Biochemist: The target is a bacterial endonuclease/exonuclease/phosphatase domain-containing protein: MTDSSLRLLTWNIQSGRGCDGLVALDRIIQHIKSMGQLEVICLQEVARYFDEYVSASQPDQLAALCKAFSDYTPIWGATLSWPGATPSQRREFGNLTLVKGPVLDQRIHCLPMRGSHYAADTWQTPRCAVETLIDWHGPIRILNTHLAYHDADERLAQLYYLNACGHAWQQQVTAPAQPGTGIYSQPHNTQSTLLCGDLNLDSRSDQHALLEQQGWQDAFQLCHPQQPHTPTCGIHDSVQWPEGPHCRDFVWLKQLTPSSLEVDTVTQLSDHQPLIVTLEPPVHDTP

The starting minibinder is: GENVKLRLELDIDADDDEEREAVERFLEEVRRQLEKLEERGAKVKRNSDTEFDVELSPDDFDNFMMKVILSKPRRRGGGDDDPLVRLRVRISRS

Co-folded model of the target and the binder:
């Protein structure tokens, strides 16, 4: 039925490394399959041929995930692509979106990086956002990202970048160009947007407040309006997260309505917890 | 659309000549970006060398903030809790 809800998972899977220190992607795959039907799966920290992160038995996690979810369309956002052992075995790291159903468009955004001429003692790695337009009661936009961890200003610039993209999308929807043919045909577009992933910002931070000021609605707050955010990390690994449990994984919405947001606080298969949002179909008013 | 009214204040904490030089390069970049905004029709009031009132489009606002933030200098050996420059931003819409 076209009126069925949409369930979306976001999960930083730490390249399959559980709290026990073992890299075992099959446990992640089976856990995802136990969650019931998912129309969209957004994963962060997927690794290919990085010996530091992958098991010898499954050195290409993208291939393994695509095989395990072969009825989904994969949209791969590599942030790095370095030489590996052979020309076809490049070392890659990034975000993966899996979609069950029509994919109208896709685009990979290279997010801003701060250059510093004054010496920095913090680590930096390129980041991306995977943009996917899907058809669910019309087009909706899914942004799957993993924002800067070590540099709060870099993360802040990345938030401003994504919001600037939103202004462009809004203008294109409001005042669309005359369509042409071929590559100049009218593109699919929408103001309905879901931003998800490991945003590396705390739910109590000024950067959380910035997203609210930009007009994003926190799906957890919409579904649980008088509750503090359920932690998404630091629950099962106090060594890696000495500050304790806190929330840094989110689902943010513009012009979409959630009916639920669930955090699986029990799993120890990653240092982050999975979040599942369920979206309500739009309400149609007829004249 | 609707313009954004921005108050931007730059709080500077430079301890030595090298840090002061890095801050000066940053301030020159901020001034350059404000000039570009004026060329695009933004209204800029320079209250001091570190305090500005700017009225600009929402698209120009996000791009300006991104560029200013990306150009902030980092303190050598310092963490995020002791920055050379803090941005204080207040906005409203008309």
């Amino acid at each position: 039925m076209t009126d069925s809800s949409l369930r979306l998972l976001t999960w930083n899977i730490q390249s399959g490394r559980g709290c026990d220190g073992l890299v075992a992607l099959d446990r992640i795959i089976q856990h995802i399959k136990s969650m019931g039907q998912l129309e969209v799966i957004c994963l962060q920290e997927v690794a290919r041929y990085f010996d530091e992160y992958v098991s010898a038995s499954q050195p290409d996690q993208l291939a393994a995930l695509c095989k395990a979810f072969s009825d989904y369309t994969p949209i791969w956002g590599a942030t790095l692509s370095w030489p590996g052992a052979t020309p076809s075995q490049r070392r890659e790291f990034g975000n993966l979106t899996l979609v069950k159903g029509p994919v109208l468009d896709q685009r990979i955004h290279c997010l801003p990086m701060r250059g510093s001429h004054y010496a920095a003692d913090t680590w930096q790695t390129p980041r991306c956002a995977v943009e996917t337009l899907i058809d669910w009661h019309g087009p909706i936009r899914i942004l799957n990202t993993h924002l800067a961890y070590h540099d709060a200003d870099e993360r802040l610039a990345q938030l401003y970048y994504l919001n600037a993209c939103g202004h462009a999308w809004q203008q294109q929807v409001t005042a669309p160009a005359q369509p042409g043919t071929g590559i100049y045909s009218q593109p699919h577009n929408t103001q309905s947007t879901l931003l998800c992933g490991d945003l590396n910002l705390d739910s109590r931070s000024d950067q959380h407040a910035l997203l609210e000021q930009q007009g994003w609605q926190d799906a957890f707050q919409l579904c649980h309006p008088q509750q503090p955010h359920t932690p998404t990390c630091g629950i099962h690994d106090s060594v890696q997260w000495p500050e304790g449990p806190h929330c840094r994984d989110f689902v943010w919405l513009k012009q979409l309505t959630p009916s639920s947001l669930e955090v699986d606080t029990v799993t120890q298969l990653s240092d982050h917890q999975p979040l599942i949002v369920t979206l309500e179909p739009p309400v149609h008013d007829t004249p | 659309g609707e313009n954004v009214k921005l108050r931007l204040e730059l709080d500077i904490d430079a301890d030595d000549d090298e840090e002061r030089e890095a801050v000066e390069r940053f301030l020159e970049e901020v001034r350059r970006q404000l000039e570009k905004l004026e060329e695009r029709g933004a209204k800029v009031k320079r209250n001091s060398d570190t305090e500005f009132d700017v009225e600009l489009s929402p698209d120009d606002f996000d791009n300006f903030m991104m560029k200013v933030i990306l150009s902030k200098p980092r303190r050598r050996g310092g963490g995020d809790d002791d920055p050379l420059v803090r941005l204080r931003v207040r906005i409203s819409r008309s």

Where do they meet?

Structural biologist: The binder's second helix lies against a helical stretch of the target, from A152 to A168, and the loops bearing P112, R114 and D151. Here, residues numbered above 100 are the target's and the rest are the binder's. The structures are computed, as are the binding verdicts drawn from them; nothing is measured.

Biochemist: L70, on that second helix, rests against P112, R114 and A157. G78, in the following loop, grazes D121. Is L70N/G78A tighter, looser or the same?

Structural biologist: Predicted looser. N70 hydrogen-bonds to the backbone of M113 and R114 but leaves P112 and A157, while A78 makes no lasting contact. The lost nonpolar packing may outweigh the new bonds.

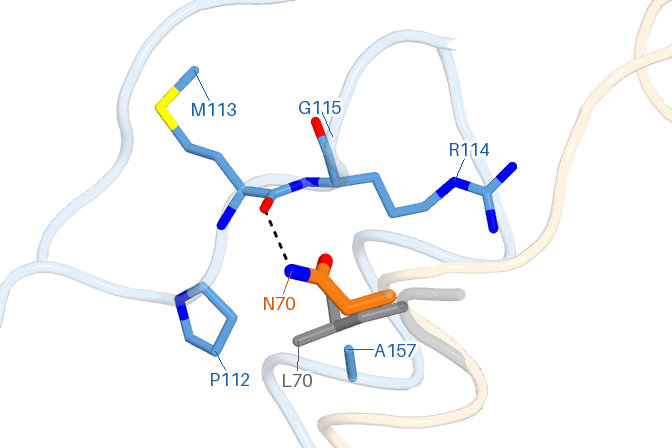
L70N near P112, M113, R114 and A157, with the old side chain gray, the new one orange and target residues blue. Dashes in these pictures mark polar contacts in a single prediction; the text follows the consensus of the predictions, so the two can differ.

Biochemist: Suppose we introduce E19D/F61L. E19, in the first helix, is off the interface; F61, in the second, leans on Y160.

Structural biologist: Probably little change in predicted binding. Neither new residue holds a target contact, so F61's touch on Y160 seems dispensable.

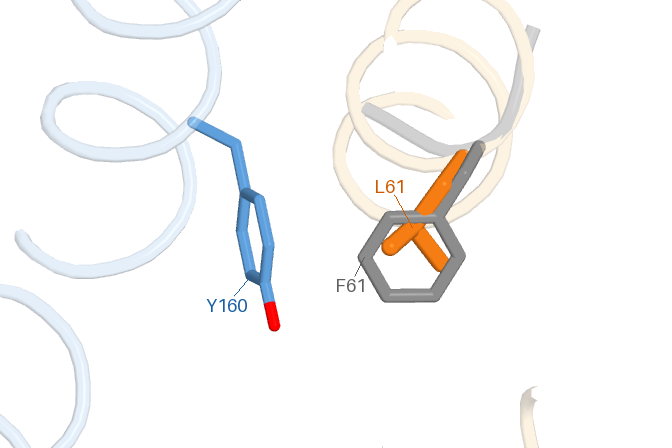
F61L beside target Y160.

Biochemist: How does E18W/L70N/G77K affect the bound state? First-helix E18 has no partner, L70 sits by P112 and A157, and loop residue G77 skims D121.

Structural biologist: It is destabilised in the model. W18 reaches Y118, K77 engages nothing, and N70 again trades packing for backbone hydrogen bonds. That shared change makes L70N the likely culprit, though it never appears alone.

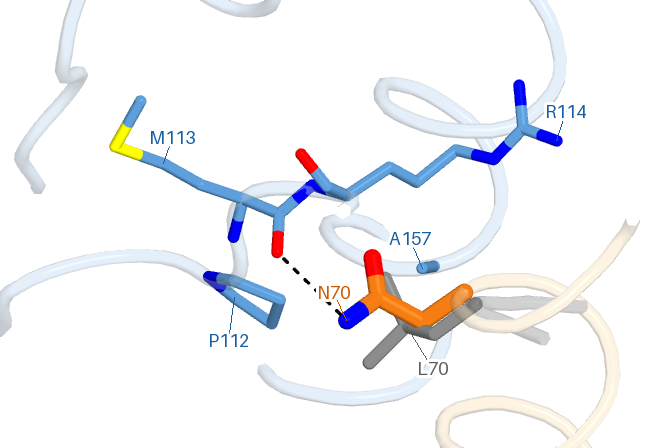
L70N among target P112, M113, R114 and A157.

Biochemist: Does D11T/Q33E/D62F make a stronger partner? D11, in the first strand, and Q33, in the first helix, are off the interface. Second-helix D62 touches Y160 and A164 and hydrogen-bonds to N163 and H167.

Structural biologist: No, a far weaker one is predicted. T11 and E33 stay uninvolved. F62 keeps those neighbours and adds Q214, but its ring cannot make the hydrogen bonds, which plausibly explains the drop. M66 and L70 also lose P112.

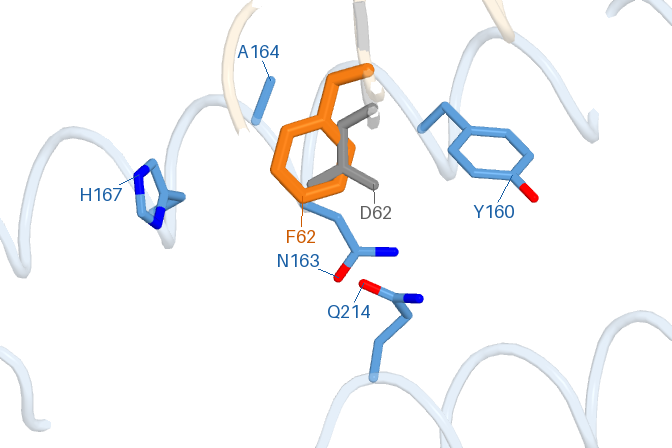
D62F with target Y160, N163, A164, H167 and Q214.

Biochemist: Say what E19S/I69N/I91T does. E19 is free, second-helix I69 nestles against D153, L156 and Y160, and I91, in the fourth strand, meets Q213.

Structural biologist: It greatly loosens the predicted interaction, leaving no reliable placement to inspect. A polar amide at 69 would suit L156 and Y160 poorly, but the changes cannot be separated.

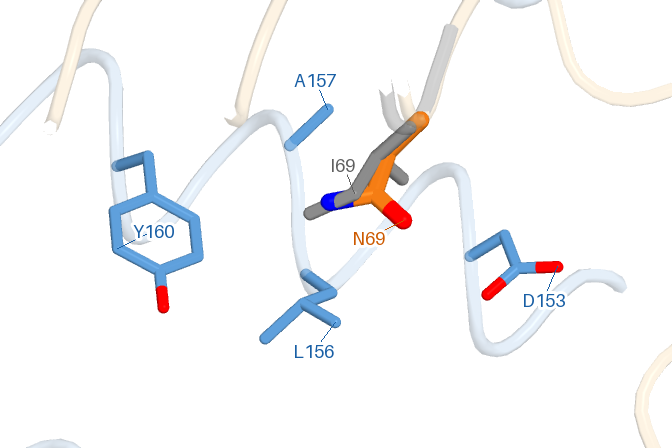
I69N laid onto the earlier pose, near D153, L156, A157 and Y160.

Biochemist: Your verdict on L10I? L10 is in the first strand, clear of the target.

Structural biologist: About the same, as modelled. I10 is a similar hydrophobe and also stays clear.

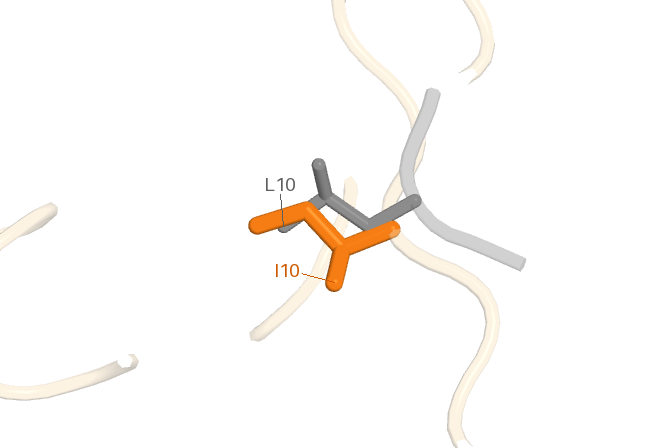
L10I, with no target residue close enough to draw.

Biochemist: Suppose L70F replaces the leucine lying on P112, R114 and A157.

Structural biologist: Predicted binding weakens sharply, and the binder cannot be placed with confidence. The ring is probably too bulky. Taken with the asparagine mutants, this suggests the spot needs both nonpolar character and the right size.

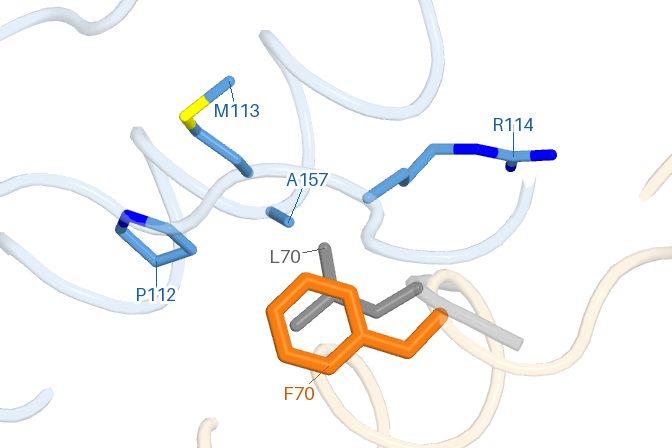
L70F near target P112, M113, R114 and A157.

Biochemist: What is the impact of D59E? D59, early in the second helix, just brushes A164 and H167.

Structural biologist: The modelled complex is stabilised, and this mutant becomes the incumbent. Glutamate keeps the charge and reaches further, towards A168 and Q171. Those contacts are faint, and L70 slips off P112, so reach is only a tentative explanation.

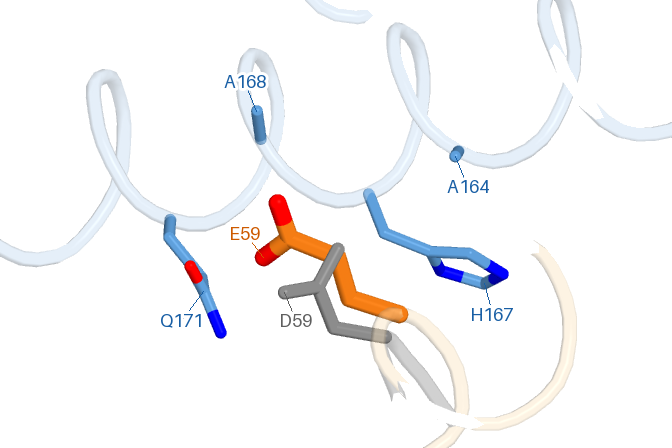
D59E with target A164, H167, A168 and Q171.

Biochemist: Is M66V/V89P a stronger partner than that incumbent? M66, mid-helix, contacts P112, A157 and Y161; fourth-strand V89 contacts nothing on the target.

Structural biologist: Yes, predicted stronger, and both changes carry forward. V66 keeps those neighbours and adds Y160. E59 settles on A168, I69 on A157, and D62 bonds to the A164 backbone. Compact valine may let the helix sit closer, though P89 could contribute from outside the interface.

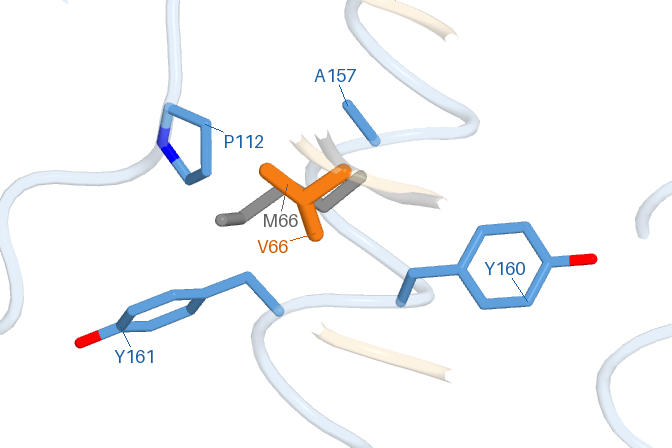
M66V among target P112, A157, Y160 and Y161.

Biochemist: What does P58S/K72M do? P58, early in the second helix, touches H167. Loop residue K72 forms a salt bridge with D153 and a backbone hydrogen bond to R114.

Structural biologist: It loosens the computed interaction greatly, and the binder shifts. S58 still touches H167 and M72 keeps the backbone bond, but the salt bridge goes, as does V66's contact with A157. Losing the charge is a plausible cause; losing proline's rigidity may also matter.

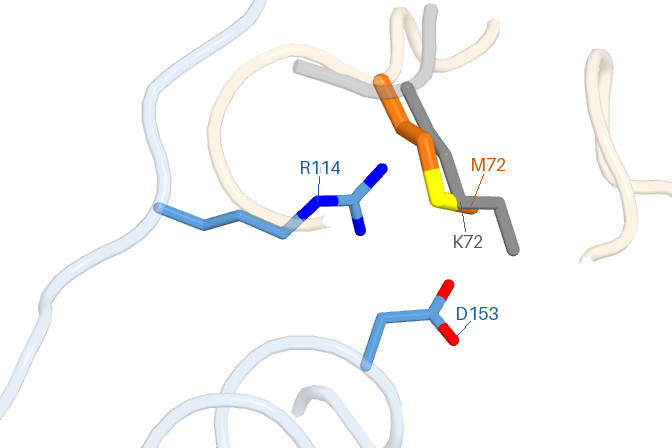
K72M beside target R114 and D153.

Biochemist: Tighter or looser for D62N/M65Y? D62 bonds to N163, H167 and the A164 backbone; M65, a turn along, lies on Y160.

Structural biologist: Far looser by prediction, with no trustworthy bound arrangement. Asparagine may be a poor substitute for the carboxylate, tyrosine may crowd Y160, or both.

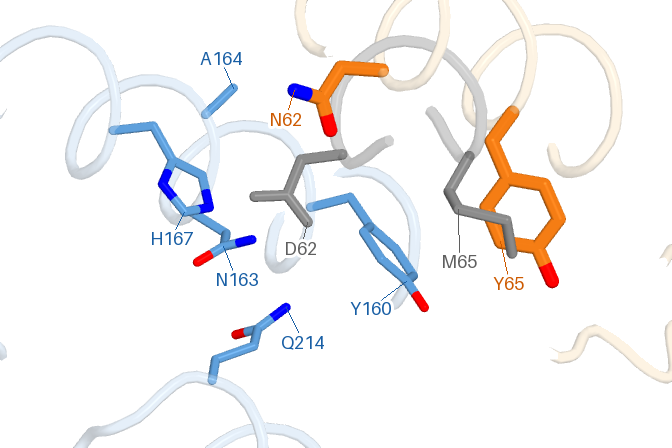
D62N/M65Y near target Y160, N163, A164 and H167.

Biochemist: Suppose we make S71A, at the second helix's end, where serine has no steady partner.

Structural biologist: Little change is expected. Alanine finds none either, so the hydroxyl appears unnecessary.

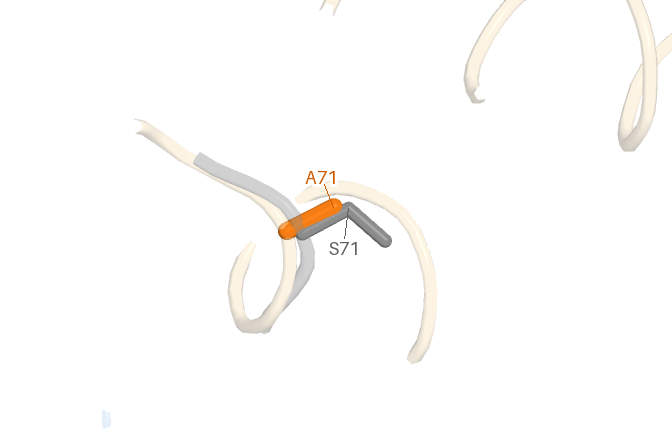
S71A, with no target residue within drawing range.

Biochemist: How does the bound state take V66L/I69L/R74M? V66 and I69 together cover P112, D153, L156, A157, Y160 and Y161. Loop residue R74 pairs with D151, hydrogen-bonds to T122 and lies against the like-charged R114.

Structural biologist: It is predicted to be destabilised. The leucines keep the same neighbours, and M74 touches R114, H117, Y118 and T122, but the D151 salt bridge goes. E59 also leaves A168, and L70 leaves P112. The missing charge or the reshaped helix face could be responsible.

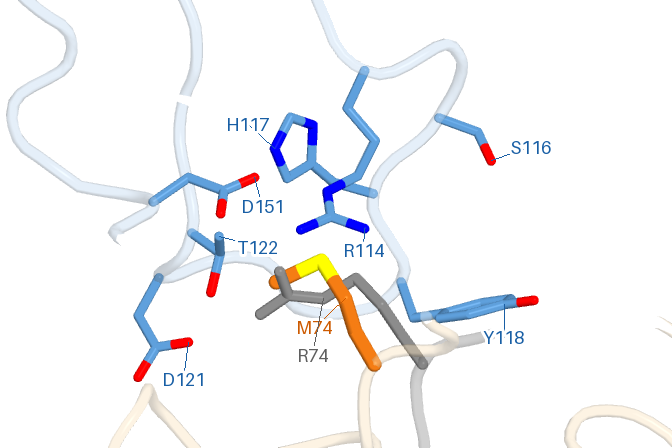
R74M with target R114, H117, Y118, T122 and D151.

Biochemist: Is N63L/R74L/G77Q a stronger partner? Second-helix N63 grazes A164, R74 holds D151 and T122, and G77 skims D121.

Structural biologist: No, far weaker in the prediction. L63 rests on A164, but L74 and Q77 hold nothing. The binder shifts, with L70 taking over D153 and L156 from I69. R74's salt bridge may help keep the helix in register, though other changes accompany its loss both times.

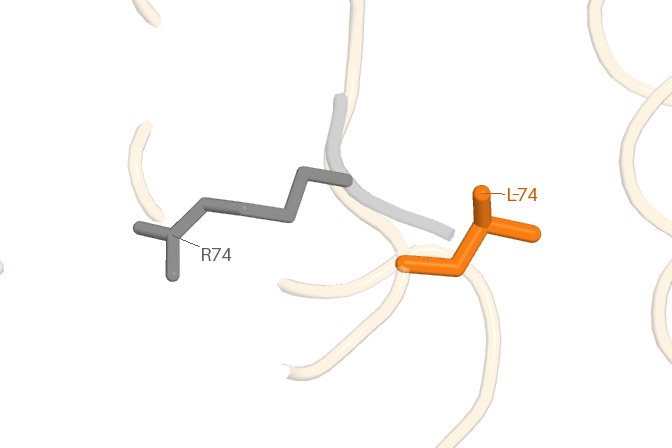
R74L with the old binder laid onto the new pose, and no target residue close enough to draw.

Biochemist: Say what F26Y does. F26 is in the first helix, off the interface.

Structural biologist: Nothing notable; the modelled interaction holds, and the incumbent stays. L70 picks up R114, but the added hydroxyl meets no target residue.

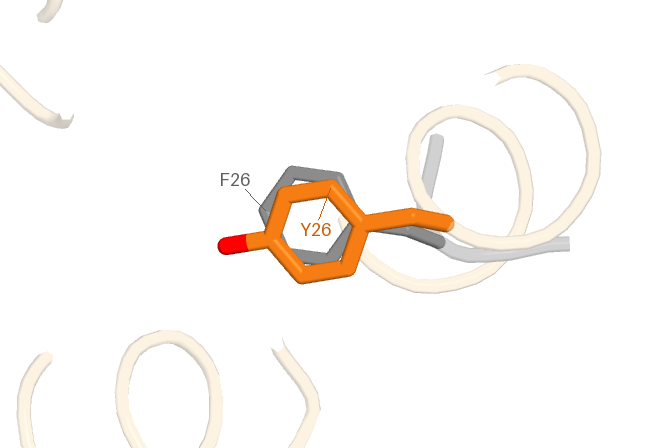
F26Y, with no target residue near enough to show.

Biochemist: And the verdict on D11E/F26Y/L56G? They sit in the first strand, first helix and third strand, all without steady target contacts.

Structural biologist: Predicted tighter, making this the incumbent. None of the new residues engages the target, while F61 loses Y160 and D62 its A164 backbone bond, so the contacts don't explain the gain. F26Y alone is neutral, which points to the other changes or the combination.

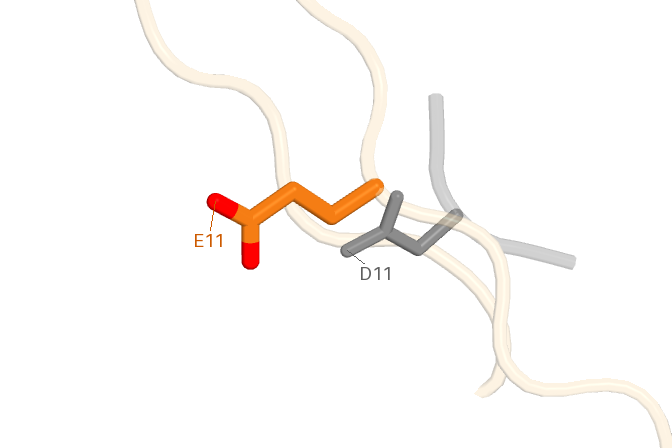
D11E, with no target residue in drawing range.

Biochemist: Suppose we introduce K72N/D80I in the loop. K72 pairs with D153. D80 touches A152 and bonds to its backbone, close to the like-charged D151.

Structural biologist: Predicted binding falls steeply. N72 makes a backbone bond to R114 and I80 touches H150, but the salt bridge and the A152 bond disappear. Relieving repulsion with D151 apparently does not compensate. As with K72M, the lost charge is a suspect without being isolated.

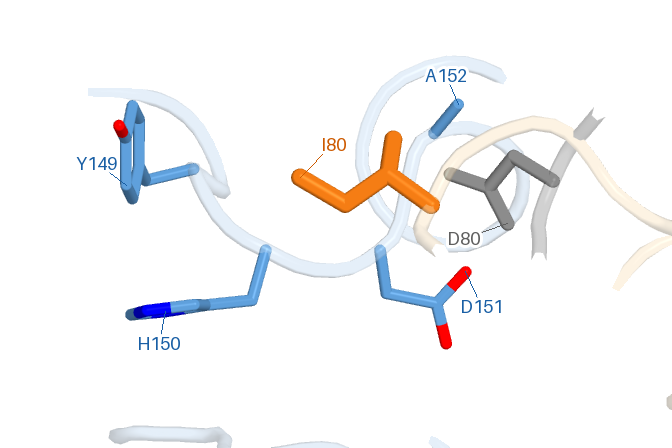
D80I near target Y149, H150, D151 and A152.

Biochemist: Which design comes out best overall?

Structural biologist: The one carrying D11E/F26Y/L56G/D59E/M66V/V89P, with a confidently modelled interface and far better predicted binding than the start. Its sequence is: GENVKLRLELEIDADDDEEREAVERYLEEVRRQLEKLEERGAKVKRNSDTEFDVEGSPEDFDNFMVKVILSKPRRRGGGDDDPLVRLRPRISRS

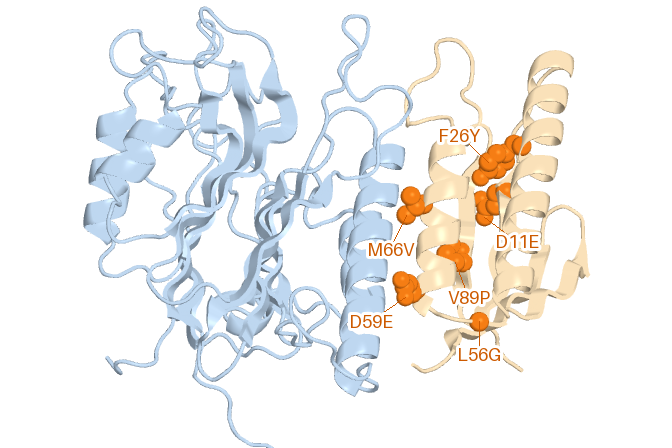
The final complex, target pale blue and binder pale orange, with side chains that differ from the start as orange spheres.

Biochemist: So what does this target want?

Structural biologist: The predictions favor a helix with a closely fitted nonpolar face: methionine at 65 on Y160, valine at 66 between P112 and the tyrosines, isoleucine at 69 on L156 and Y160, and leucine at 70 by P112 and A157. Polar residues frame it: glutamate at 59 reaching A168, aspartate at 62 bonding to N163 and H167, and positive charges at 72 and 74 for D153 and D151.

They disfavor an aromatic ring at 70 and, less certainly because those changes come in groups, asparagine at 69 or 70, replacing D62, or neutralising either salt bridge. Extra contacts seem a poor trade for well-matched ones.